Target, a two-component response regulator: MTTQSPILLVEDNAQDEMLILRALKKINVANGVDVVRDGQQALDYLFGEGEFAARAGAPLPAVVLLDIGLPRLSGLEVLAALRARPQTRLMPVVILTSSDEDRDRHSSYENGANSFVRKPLEFGEFAETVARLGAYWVLTNQPPNA
Starting antibody Fv, VH then VL, each chain numbered from 1 in sequence: VH: EVQLVESGGGLVQPGGSLRLSCAASGFEIKEYFIHWVRQAPGKGLEWVGWILASYDLRDYADSVKGRFTISADTSKNTAYLQMNSLRAEDTAVYYCARLGIDDAYWGQGTLVTVSS VL: DIQMTQSPSSLSASVGDRVTITCRASQDIGIFLAWYQQKPGKAPKLLIYSASNLESGVPSRFSGSGSGTDFTLTISSLQPEDFATYYCQQMEFFPLTFGQGTKVEIK

Folding the sequences together gives this model.
């Protein structure tokens, strides 16, 4: 590949978007970041449909950072739709959650998500968590576009 | 107001087929996951499957996969559950539902009885 | 699949009693748990969403707490209309799964 696949960030809150983009930049993520605001935009982007029809046949992002608390098509529902379509079933997905007990969650394709990251009450902790997951998933886990 | 109304339940013999309908009003079904959930007499609730009609996507519980098909006719704002190769253990009240993180809308249910 | 285990399976209580029902998930589901009330012949009615948020129109005597794997529904002062079966449901993973139910009966 002569160009890196983008990271797709699905986040409806502009403040959270900015914090996440800042965290990704701080950890030296080389990939470009595309941002969409809701679950329907996320599916249209990944499926190459609707307002993203020009992306039909485009390579999948390296990873999707997916806010679970999205309005209309929640993050759980977006993840379920991706897993139901063969072309995106293996898409690497990191769930962004506000769960107080999410620090040690594991990821699994069988459970529908590759990892969970708690959204920020503490920027330092969040940045370190995203850095480890971002570097691991982007640098070591190639997107499922053969 | 959001409403879901199931119909099409009844008595059917083992190995038979039946199609349930879920007529929706107050929202466009193509924009939401529409779920089917069933409850055997005197038992708890069991998720059956979902459809997302906008993208022609669906999934099923392992217990019904290969025998049941969920579909939708968005022009009629109606979802369907086609049940084939029915077994006694499929006897239940069948609900359709729109289940969100912060809301839930259920139909009244329709009874399917699978008996010789 | 996530198993949801409720305790107790049934209980008897008097009007005015404080009732506590617990629900345990077989793995961490964060706060993505709902509580439903179901009366005979009726569809489930949402009471609590996201573990602790009261659904609109639900009396304030109902409350929910917990996160991770352990969750509690509390009825602070049981009323005659509260005799029903209660279900927890997780919404973190597909397939969506429900607890086996807790029947609350008049003593």
């Amino acid at each position: 590949m002569t160009t890196q696949s983008p990271i797709l960030l699905v986040e409806d809150n502009a403040q959270d978007e900015m914090l996440i983009l800042r965290a990704l930049k701080k950890i030296n993520v080389a990939n470009g970041v595309d941002v969409v605001r809701d679950g329907q935009q996320a599916l249209d982007y990944l499926f190459g449909e609707g307002e993203f029809a020009a992306r039909a046949g485009a390579p999948l992002p390296a990873v999707v950072l997916l806010d679970i608390g999205l309005p209309r098509l929640s993050g759980l529902e977006v993840l379920a739709a991706l897993r139901a379509r063969p072309q995106t079933r293996l898409m690497p997905v990191v769930i962004l959650t506000s769960s107080d007990e999410d620090r040690d969650r594991h990821s699994s394709y069988e459970n529908g998500a590759n990892s969970f990251v708690r959204k920020p009450l503490e920027f330092g902790e969040f940045a370190e968590t995203v850095a480890r997951l971002g570097a691991y998933w982007v640098l070591t886990n190639q997107p499922p576009n053969a | 107001e959001v409403q879901l109304v199931e119909s099409g339940g009844g008595l059917v013999q083992p190995g038979g087929s039946l199609r349930l309908s879920c007529a929706a009003s107050g929202f466009e079904i193509k924009e939401y996951f529409i779920h089917w959930v069933r409850q055997a007499p005197g038992k708890g609730l069991e998720w059956v499957g979902w459809i997302l009609a906008s993208y022609d996507l669906r999934d099923y519980a392992d217990s019904v996969k290969g025998r049941f098909t969920i579909s939708a006719d968005t022009s009629k704002n109606t979802a369907y559950l086609q049940m084939n190769s029915l077994r006694a253990e499929d006897t239940a009240v069948y609900y359709c539902a729109r289940l969100g993180i912060d809301d839930a809308y259920w139909g009244q249910g329709t009874l399917v009885t699978v008996s010789s | 699949d996530i198993q949801m285990t409720q305790s107790p399976s049934s209980l008897s209580a008097s009007v005015g009693d404080r009732v506590t029902i617990t629900c345990r998930a077989s793995q961490d589901i964060g706060i993505f748990l709902a509580w439903y009330q179901q009366k005979p012949g009726k569809a489930p009615k949402l009471l609590i969403y996201s573990a602790s948020n009261l659904e609109s129109g639900v009396p304030s005597r109902f409350s929910g707490s917990g996160s991770g794997t352990d969750f509690t529904l509390t009825i602070s002062s049981l009323q005659p209309e509260d005799f029903a079966t209660y279900y927890c449901q997780q919404m973190e993973f597909f397939p969506l799964t429900f607890g086996q139910g807790t029947k609350v009966e008049i003593k």

Everything said here about binding is a computed prediction, taken from a model's own scoring of the interface; nothing has been measured.

## VH Y55F / VL G30Y

In the starting design, the first baseline, VH Y55 lies in CDR-H2 and VL G30 in CDR-L1. What happens if Y55 loses its hydroxyl and G30 gains a large aromatic ring?

The pair is computed to be strongly unfavorable, and the baseline stays. There, the Y55 side chain hydrogen-bonds to target D44 and to the backbone of Q40, and packs against L43, D44 and F47, while G30 makes only slight contact with target R105. The variant has no confidently predicted pose, so its contacts can't be compared. F55 can't hydrogen-bond through its side chain, which may contribute, but the two swaps aren't separated.

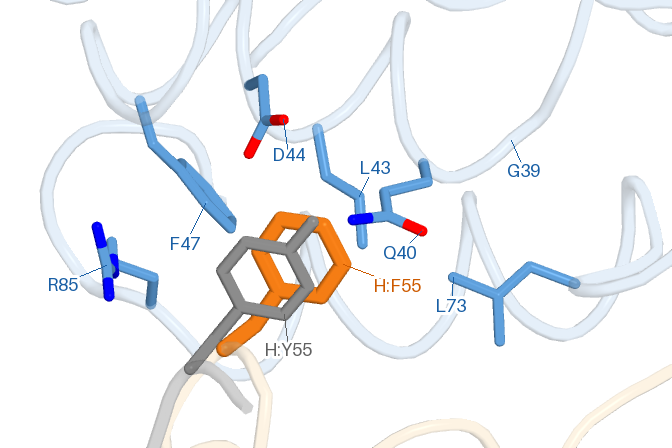
VH Y55F laid onto the baseline's pose, with the old side chain gray, the new one orange and target residues including Q40, L43, D44 and F47 blue. Only one of the repeated predictions is pictured each time, with dashes for its possible hydrogen bonds; some don't hold up in repeat predictions, and the text doesn't count them.

## VL G30L / VL F94L

Both swaps now fall in VL: G30 in CDR-L1 becomes leucine, and so does F94 in CDR-L3. Can aliphatic side chains serve at these two places?

The calculation predicts a large loss, so the baseline is unchanged. Its F94 packs on target A80, and its G30 only grazes R105. The model again finds no pose it trusts. Leucine lacks the flat ring of phenylalanine, and at position 30 it adds bulk where there was none; either could matter, and this variant can't say which.

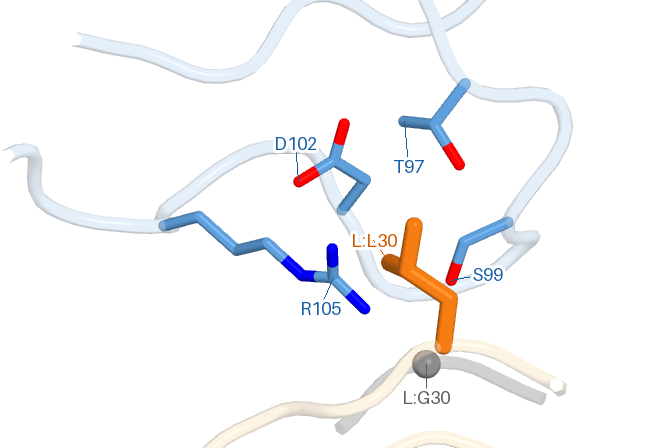
VL G30L laid onto the baseline's pose, near target T97, S99, D102 and R105.

## VH F33G / VL F94L

VL F94L returns, this time beside a swap in CDR-H1, where VH F33 becomes glycine. How much does the interface depend on these two rings?

This variant is heavily disfavored by the calculation, and the baseline holds. F33 packs on target L73, E77 and A80, and F94 also reaches A80. Glycine has no side chain to cover that surface, a likely part of the loss. Still, F94L is present too, and without a reliable pose the blame can't be divided.

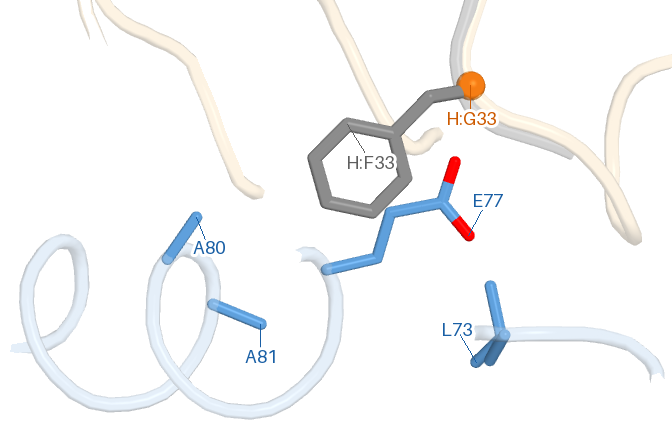
VH F33G laid onto the baseline's pose, near target L73, E77, A80 and A81.

## VH G100H

VH G100 sits in CDR-H3 and has no steady contact with the target. What does a histidine do there?

It is computed to be favorable, and the variant becomes the new baseline. H100 now packs on target S74. The probable reason is simple: histidine supplies a polar, aromatic side chain where glycine offers none. As the only swap, it can take the credit for the predicted gain.

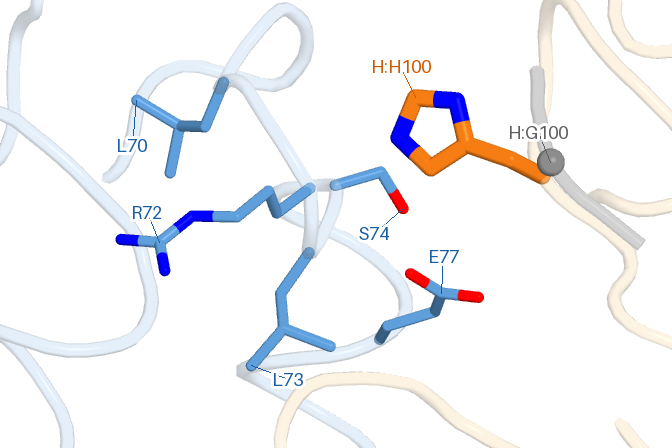
VH G100H, with target L70, R72, L73, S74 and E77 drawn.

## VH E31D / VL F94Y

With H100 in place, VH E31 in CDR-H1 is shortened to aspartate, keeping its charge, and VL F94 in CDR-L3 becomes tyrosine, keeping its ring. Does the pair help?

There is a further predicted gain, and this variant becomes the baseline. The contacts at the swapped positions don't explain it. E31 had a salt bridge with target R72, whereas D31 touches Q40, R72 and L73 only lightly; Y94 packs on A80 just as F94 did. New contacts appear elsewhere in VL: F32 packs on target F116, F93 on S107, and S67 hydrogen-bonds to D102. Which swap deserves the credit remains open.

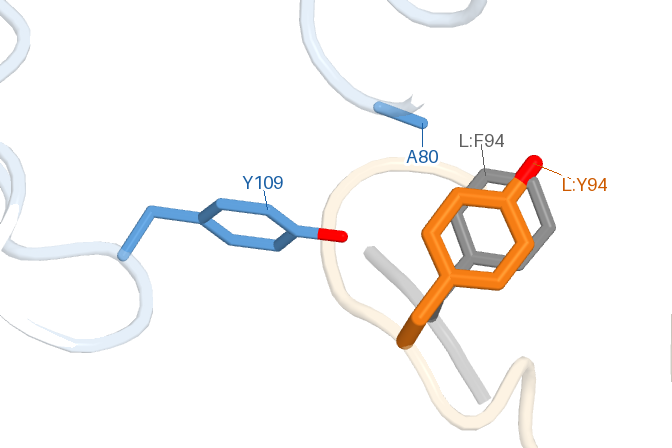
VL F94Y, with target A80 and Y109 drawn.

## VH S54K

VH S54, in CDR-H2, has no steady target contact. Would a long, positively charged side chain find something to do?

The swap is computed to be neutral, and the baseline stays. K54 does pack on target Q40, and VL D28 adds packing on R105. Against that, VH I101 loses its packing on I68 and VL S67 its hydrogen bond to D102. Gains and losses may simply offset each other.

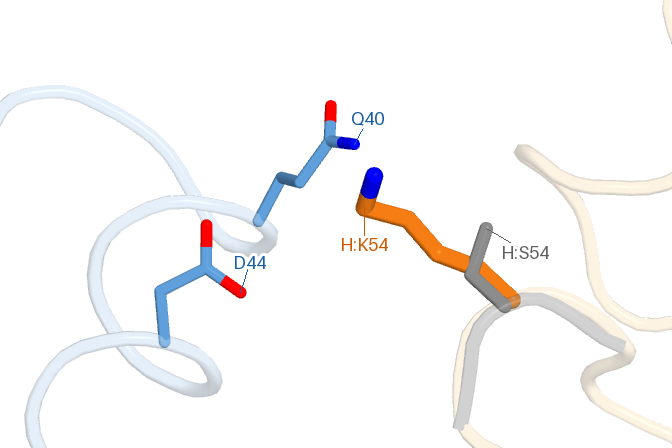
VH S54K, with target Q40 and D44 drawn.

## VL E92F

In CDR-L3, VL E92 forms a salt bridge with target R105 and packs on F116. What if the charge is traded for an aromatic ring?

The calculation sees no real change, so the baseline is kept. F92 gives up the salt bridge but keeps packing on F116 and adds L76. Hydrophobic contact plausibly makes up for the lost charge pairing. Elsewhere, VL F32 loses its packing on F116 and S67 its hydrogen bond to D102.

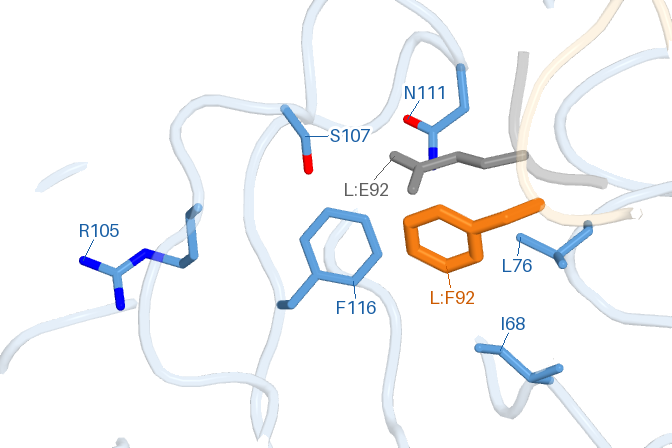
VL E92F, with target residues including L76, R105 and F116 drawn.

## VH F33H / VH L52W

VH F33 in CDR-H1 becomes histidine, a smaller and more polar ring, while VH L52 in CDR-H2 grows into tryptophan. Can this part of VH be rebuilt that way?

A large loss is predicted, and the baseline remains. In it, F33 packs on target L73, E77 and A80, and L52 packs on L73. No confident pose comes back for the variant. Since both side chains meet L73, a change in size or polarity may disrupt a shared hydrophobic patch, though neither swap is tested alone.

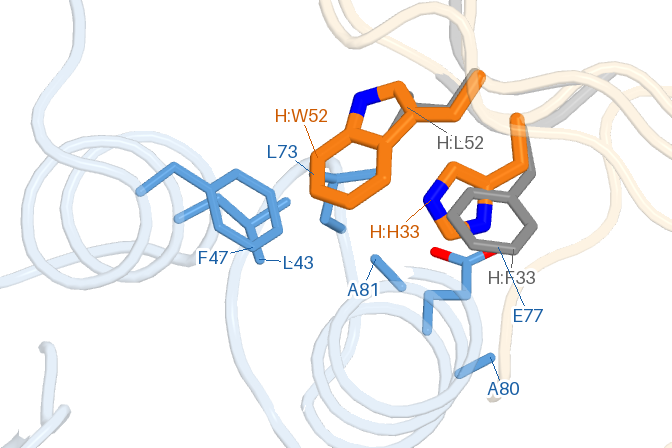
VH F33H and L52W laid onto the baseline's pose, near target residues including L73, E77 and A80.

## VH S54K / VL S52D

VH S54K comes back, joined by an aspartate at VL S52 in CDR-L2, a position without steady target contact. Does the added negative charge alter the picture?

The pair ranks level with the baseline, which stays. K54 again packs on target Q40, and D52 still has no steady contact. VL D28 gains packing and a backbone hydrogen bond to R105, and S67 switches its hydrogen bond from D102 to E101, but VL F32 loses F116 and F93 loses S107. Nothing here points to a net benefit.

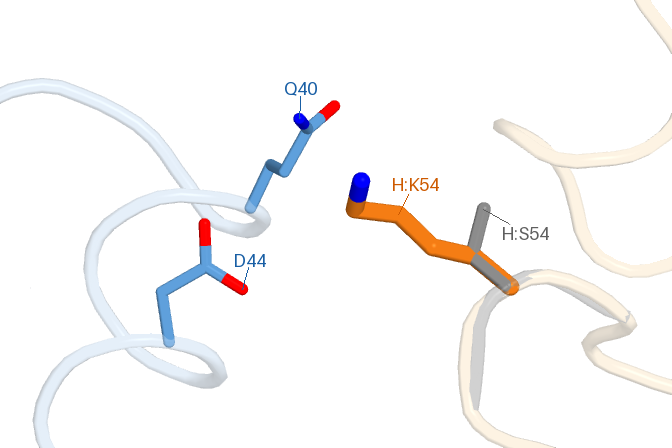
VH S54K, with target Q40 and D44 drawn.

## VH Y55H

VH Y55 is tested again, now alone and with histidine. Can a smaller ring that still hydrogen-bonds stand in for tyrosine?

It is computed to be about as favorable as the baseline, which is retained. H55 hydrogen-bonds to target Q40 and D44, packs on Q40, L43 and F47, and keeps the backbone hydrogen bond to R85. The preserved polar contacts probably explain the tolerance. VH S54 also gains a hydrogen bond to Q40, while VH L57 loses A84, VL S67 loses D102 and VL F93 loses S107.

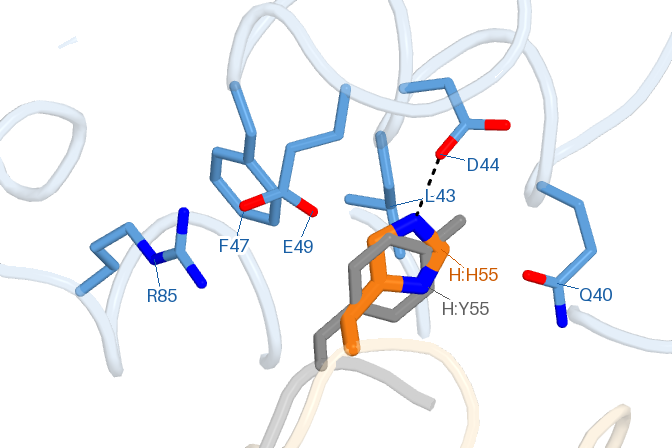
VH Y55H, with target residues including Q40, L43, D44, F47 and R85 drawn.

## VH W50T / VH L52M

Two neighbors in CDR-H2 change: VH W50 becomes threonine and VH L52 becomes methionine. Is the tryptophan's bulk dispensable?

The calculation strongly disfavors the pair, and the baseline stands. W50 packs on target A80 and A84, and L52 on L73; the variant yields no trustworthy pose. Threonine is far smaller than tryptophan and would cover less of the helix, a reasonable suspicion that the paired L52M keeps from being proof.

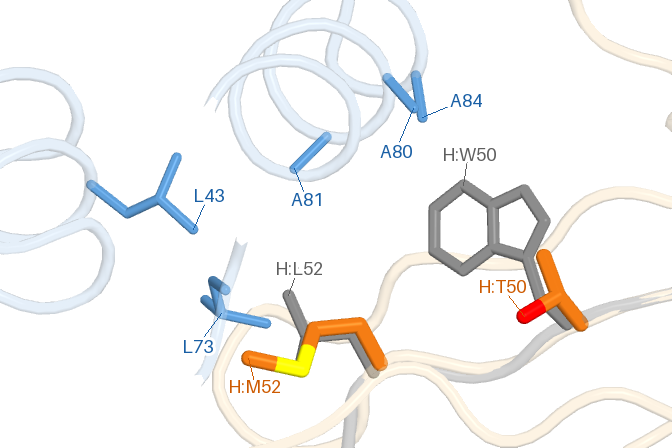
VH W50T and L52M laid onto the baseline's pose, near target residues including L73, A80 and A84.

## VL S52D / VL E92F

Two VL swaps seen before now meet: S52D in CDR-L2 and E92F in CDR-L3. Do they add up to anything together?

No difference of note is predicted, and the baseline carries on. D52 still lacks steady contact, and F92 once more exchanges the salt bridge with target R105 for packing on L76 and F116. VL D28 packs on H106, while VH H100 loses S74, VH I101 loses I68 and VL F32 loses F116.

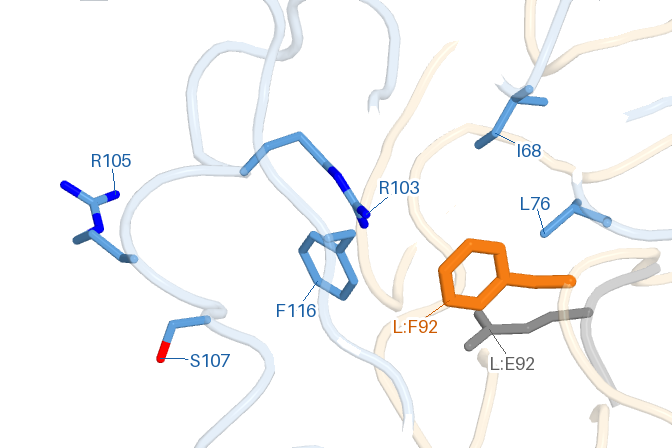
VL E92F, with target residues including L76, R105 and F116 drawn.

## VH S54K / VH L57V

VH S54K appears again, with VH L57 in CDR-H2 trimmed to valine. How much does that leucine's size count?

The result is roughly even with the baseline, which stays. L57 packs on target F47, A81, A84 and R85; the smaller V57 only brushes A81, A84 and R85. K54 packs on Q40, and VL D28 on R105. Packing is lost between VH H100 and S74, VH I101 and I68, and VL F32 and F116. The contacts alone would suggest a loss, so they don't explain the tie.

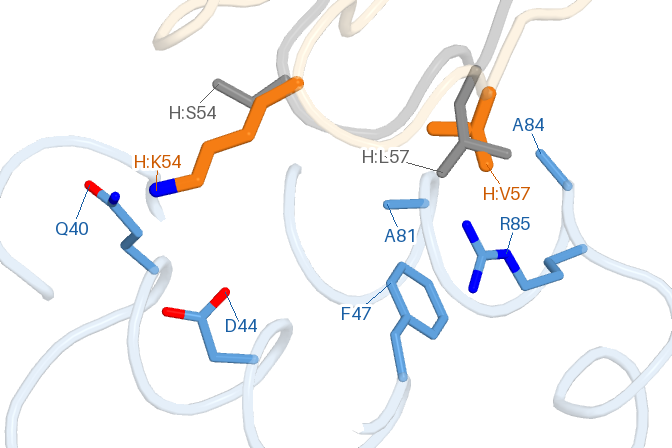
VH S54K and L57V, with target residues including Q40, F47, A81, A84 and R85 drawn.

## VH Y32D / VL D28E

VH Y32 in CDR-H1 becomes aspartate, and VL D28 in CDR-L1 is lengthened to glutamate. Do a new charge and a longer acid suit the target?

The variant is computed to be unfavorable, and the baseline is kept. Y32 packs on target R72, but D32 has no steady contact. D28 forms salt bridges with R103 and R105, yet E28 only skims R105, so matching charge alone doesn't seem to be enough. VH H100, VH I101 and VL S67 also lose contacts with S74, I68 and D102. The two swaps share the loss.

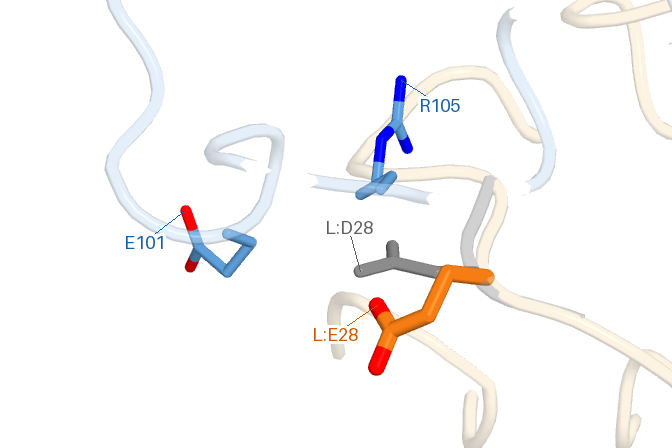
VL D28E, with the old binder laid onto the new pose and target E101 and R105 drawn.

## VH K30Q

VH K30, in CDR-H1, has no steady contact with the target. Does removing its positive charge matter?

Hardly: the predicted change is negligible, and the baseline stays. Q30 has no steady contact either, which fits the flat result. The one recorded loss is VH I101's packing on target I68.

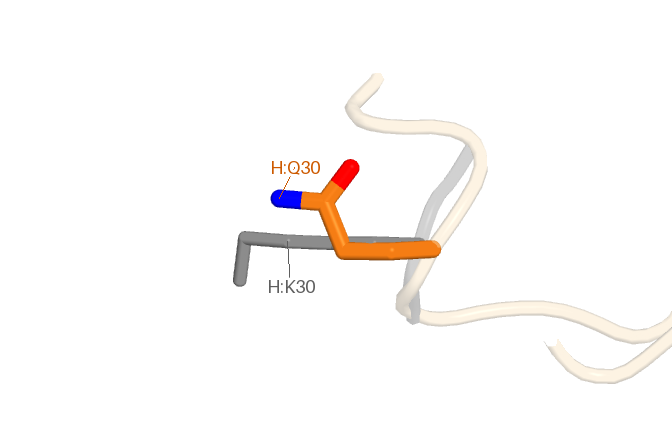
VH K30Q, with no target residue close enough to be drawn.

## The design that remains

The overall best is the variant with VH E31D, VH G100H and VL F94Y, predicted to be far better than the start: VH: EVQLVESGGGLVQPGGSLRLSCAASGFEIKDYFIHWVRQAPGKGLEWVGWILASYDLRDYADSVKGRFTISADTSKNTAYLQMNSLRAEDTAVYYCARLHIDDAYWGQGTLVTVSS VL: DIQMTQSPSSLSASVGDRVTITCRASQDIGIFLAWYQQKPGKAPKLLIYSASNLESGVPSRFSGSGSGTDFTLTISSLQPEDFATYYCQQMEFYPLTFGQGTKVEIK

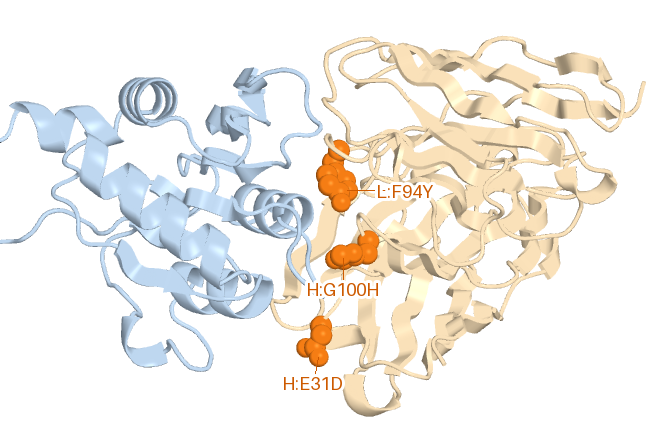
The whole complex, target pale blue and binder pale orange, with the side chains that differ from the start shown as orange spheres.

## What this target wants from a binder

The predictions favor a hydrophobic VH core over target L73, A80 and A84, built from F33, W50 and L52. Every variant that alters these residues loses heavily, though always in pairs. At VH 55 they favor a ring that can also hydrogen-bond near Q40 and D44: tyrosine and histidine both serve, while phenylalanine appears only in a failed pair. VH L57 tolerates valine.

In CDR-H3, histidine at VH 100 is the clearest single improvement. On the VL side, D28 suits the arginines R103 and R105, with glutamate doubtful there. Position 92 accepts either an acid facing R105 or a phenylalanine packing on L76 and F116. At VL 94 an aromatic ring looks safer than leucine, which occurs in two failed pairs, and bulk at VL G30 is suspect for the same reason.

VH 30, VH 54 and VL 52 offer little: swaps there are neutral, even when a new contact forms. A added contact is therefore not a predicted gain in itself, and the first things to avoid are shrinking or repolarizing the VH core.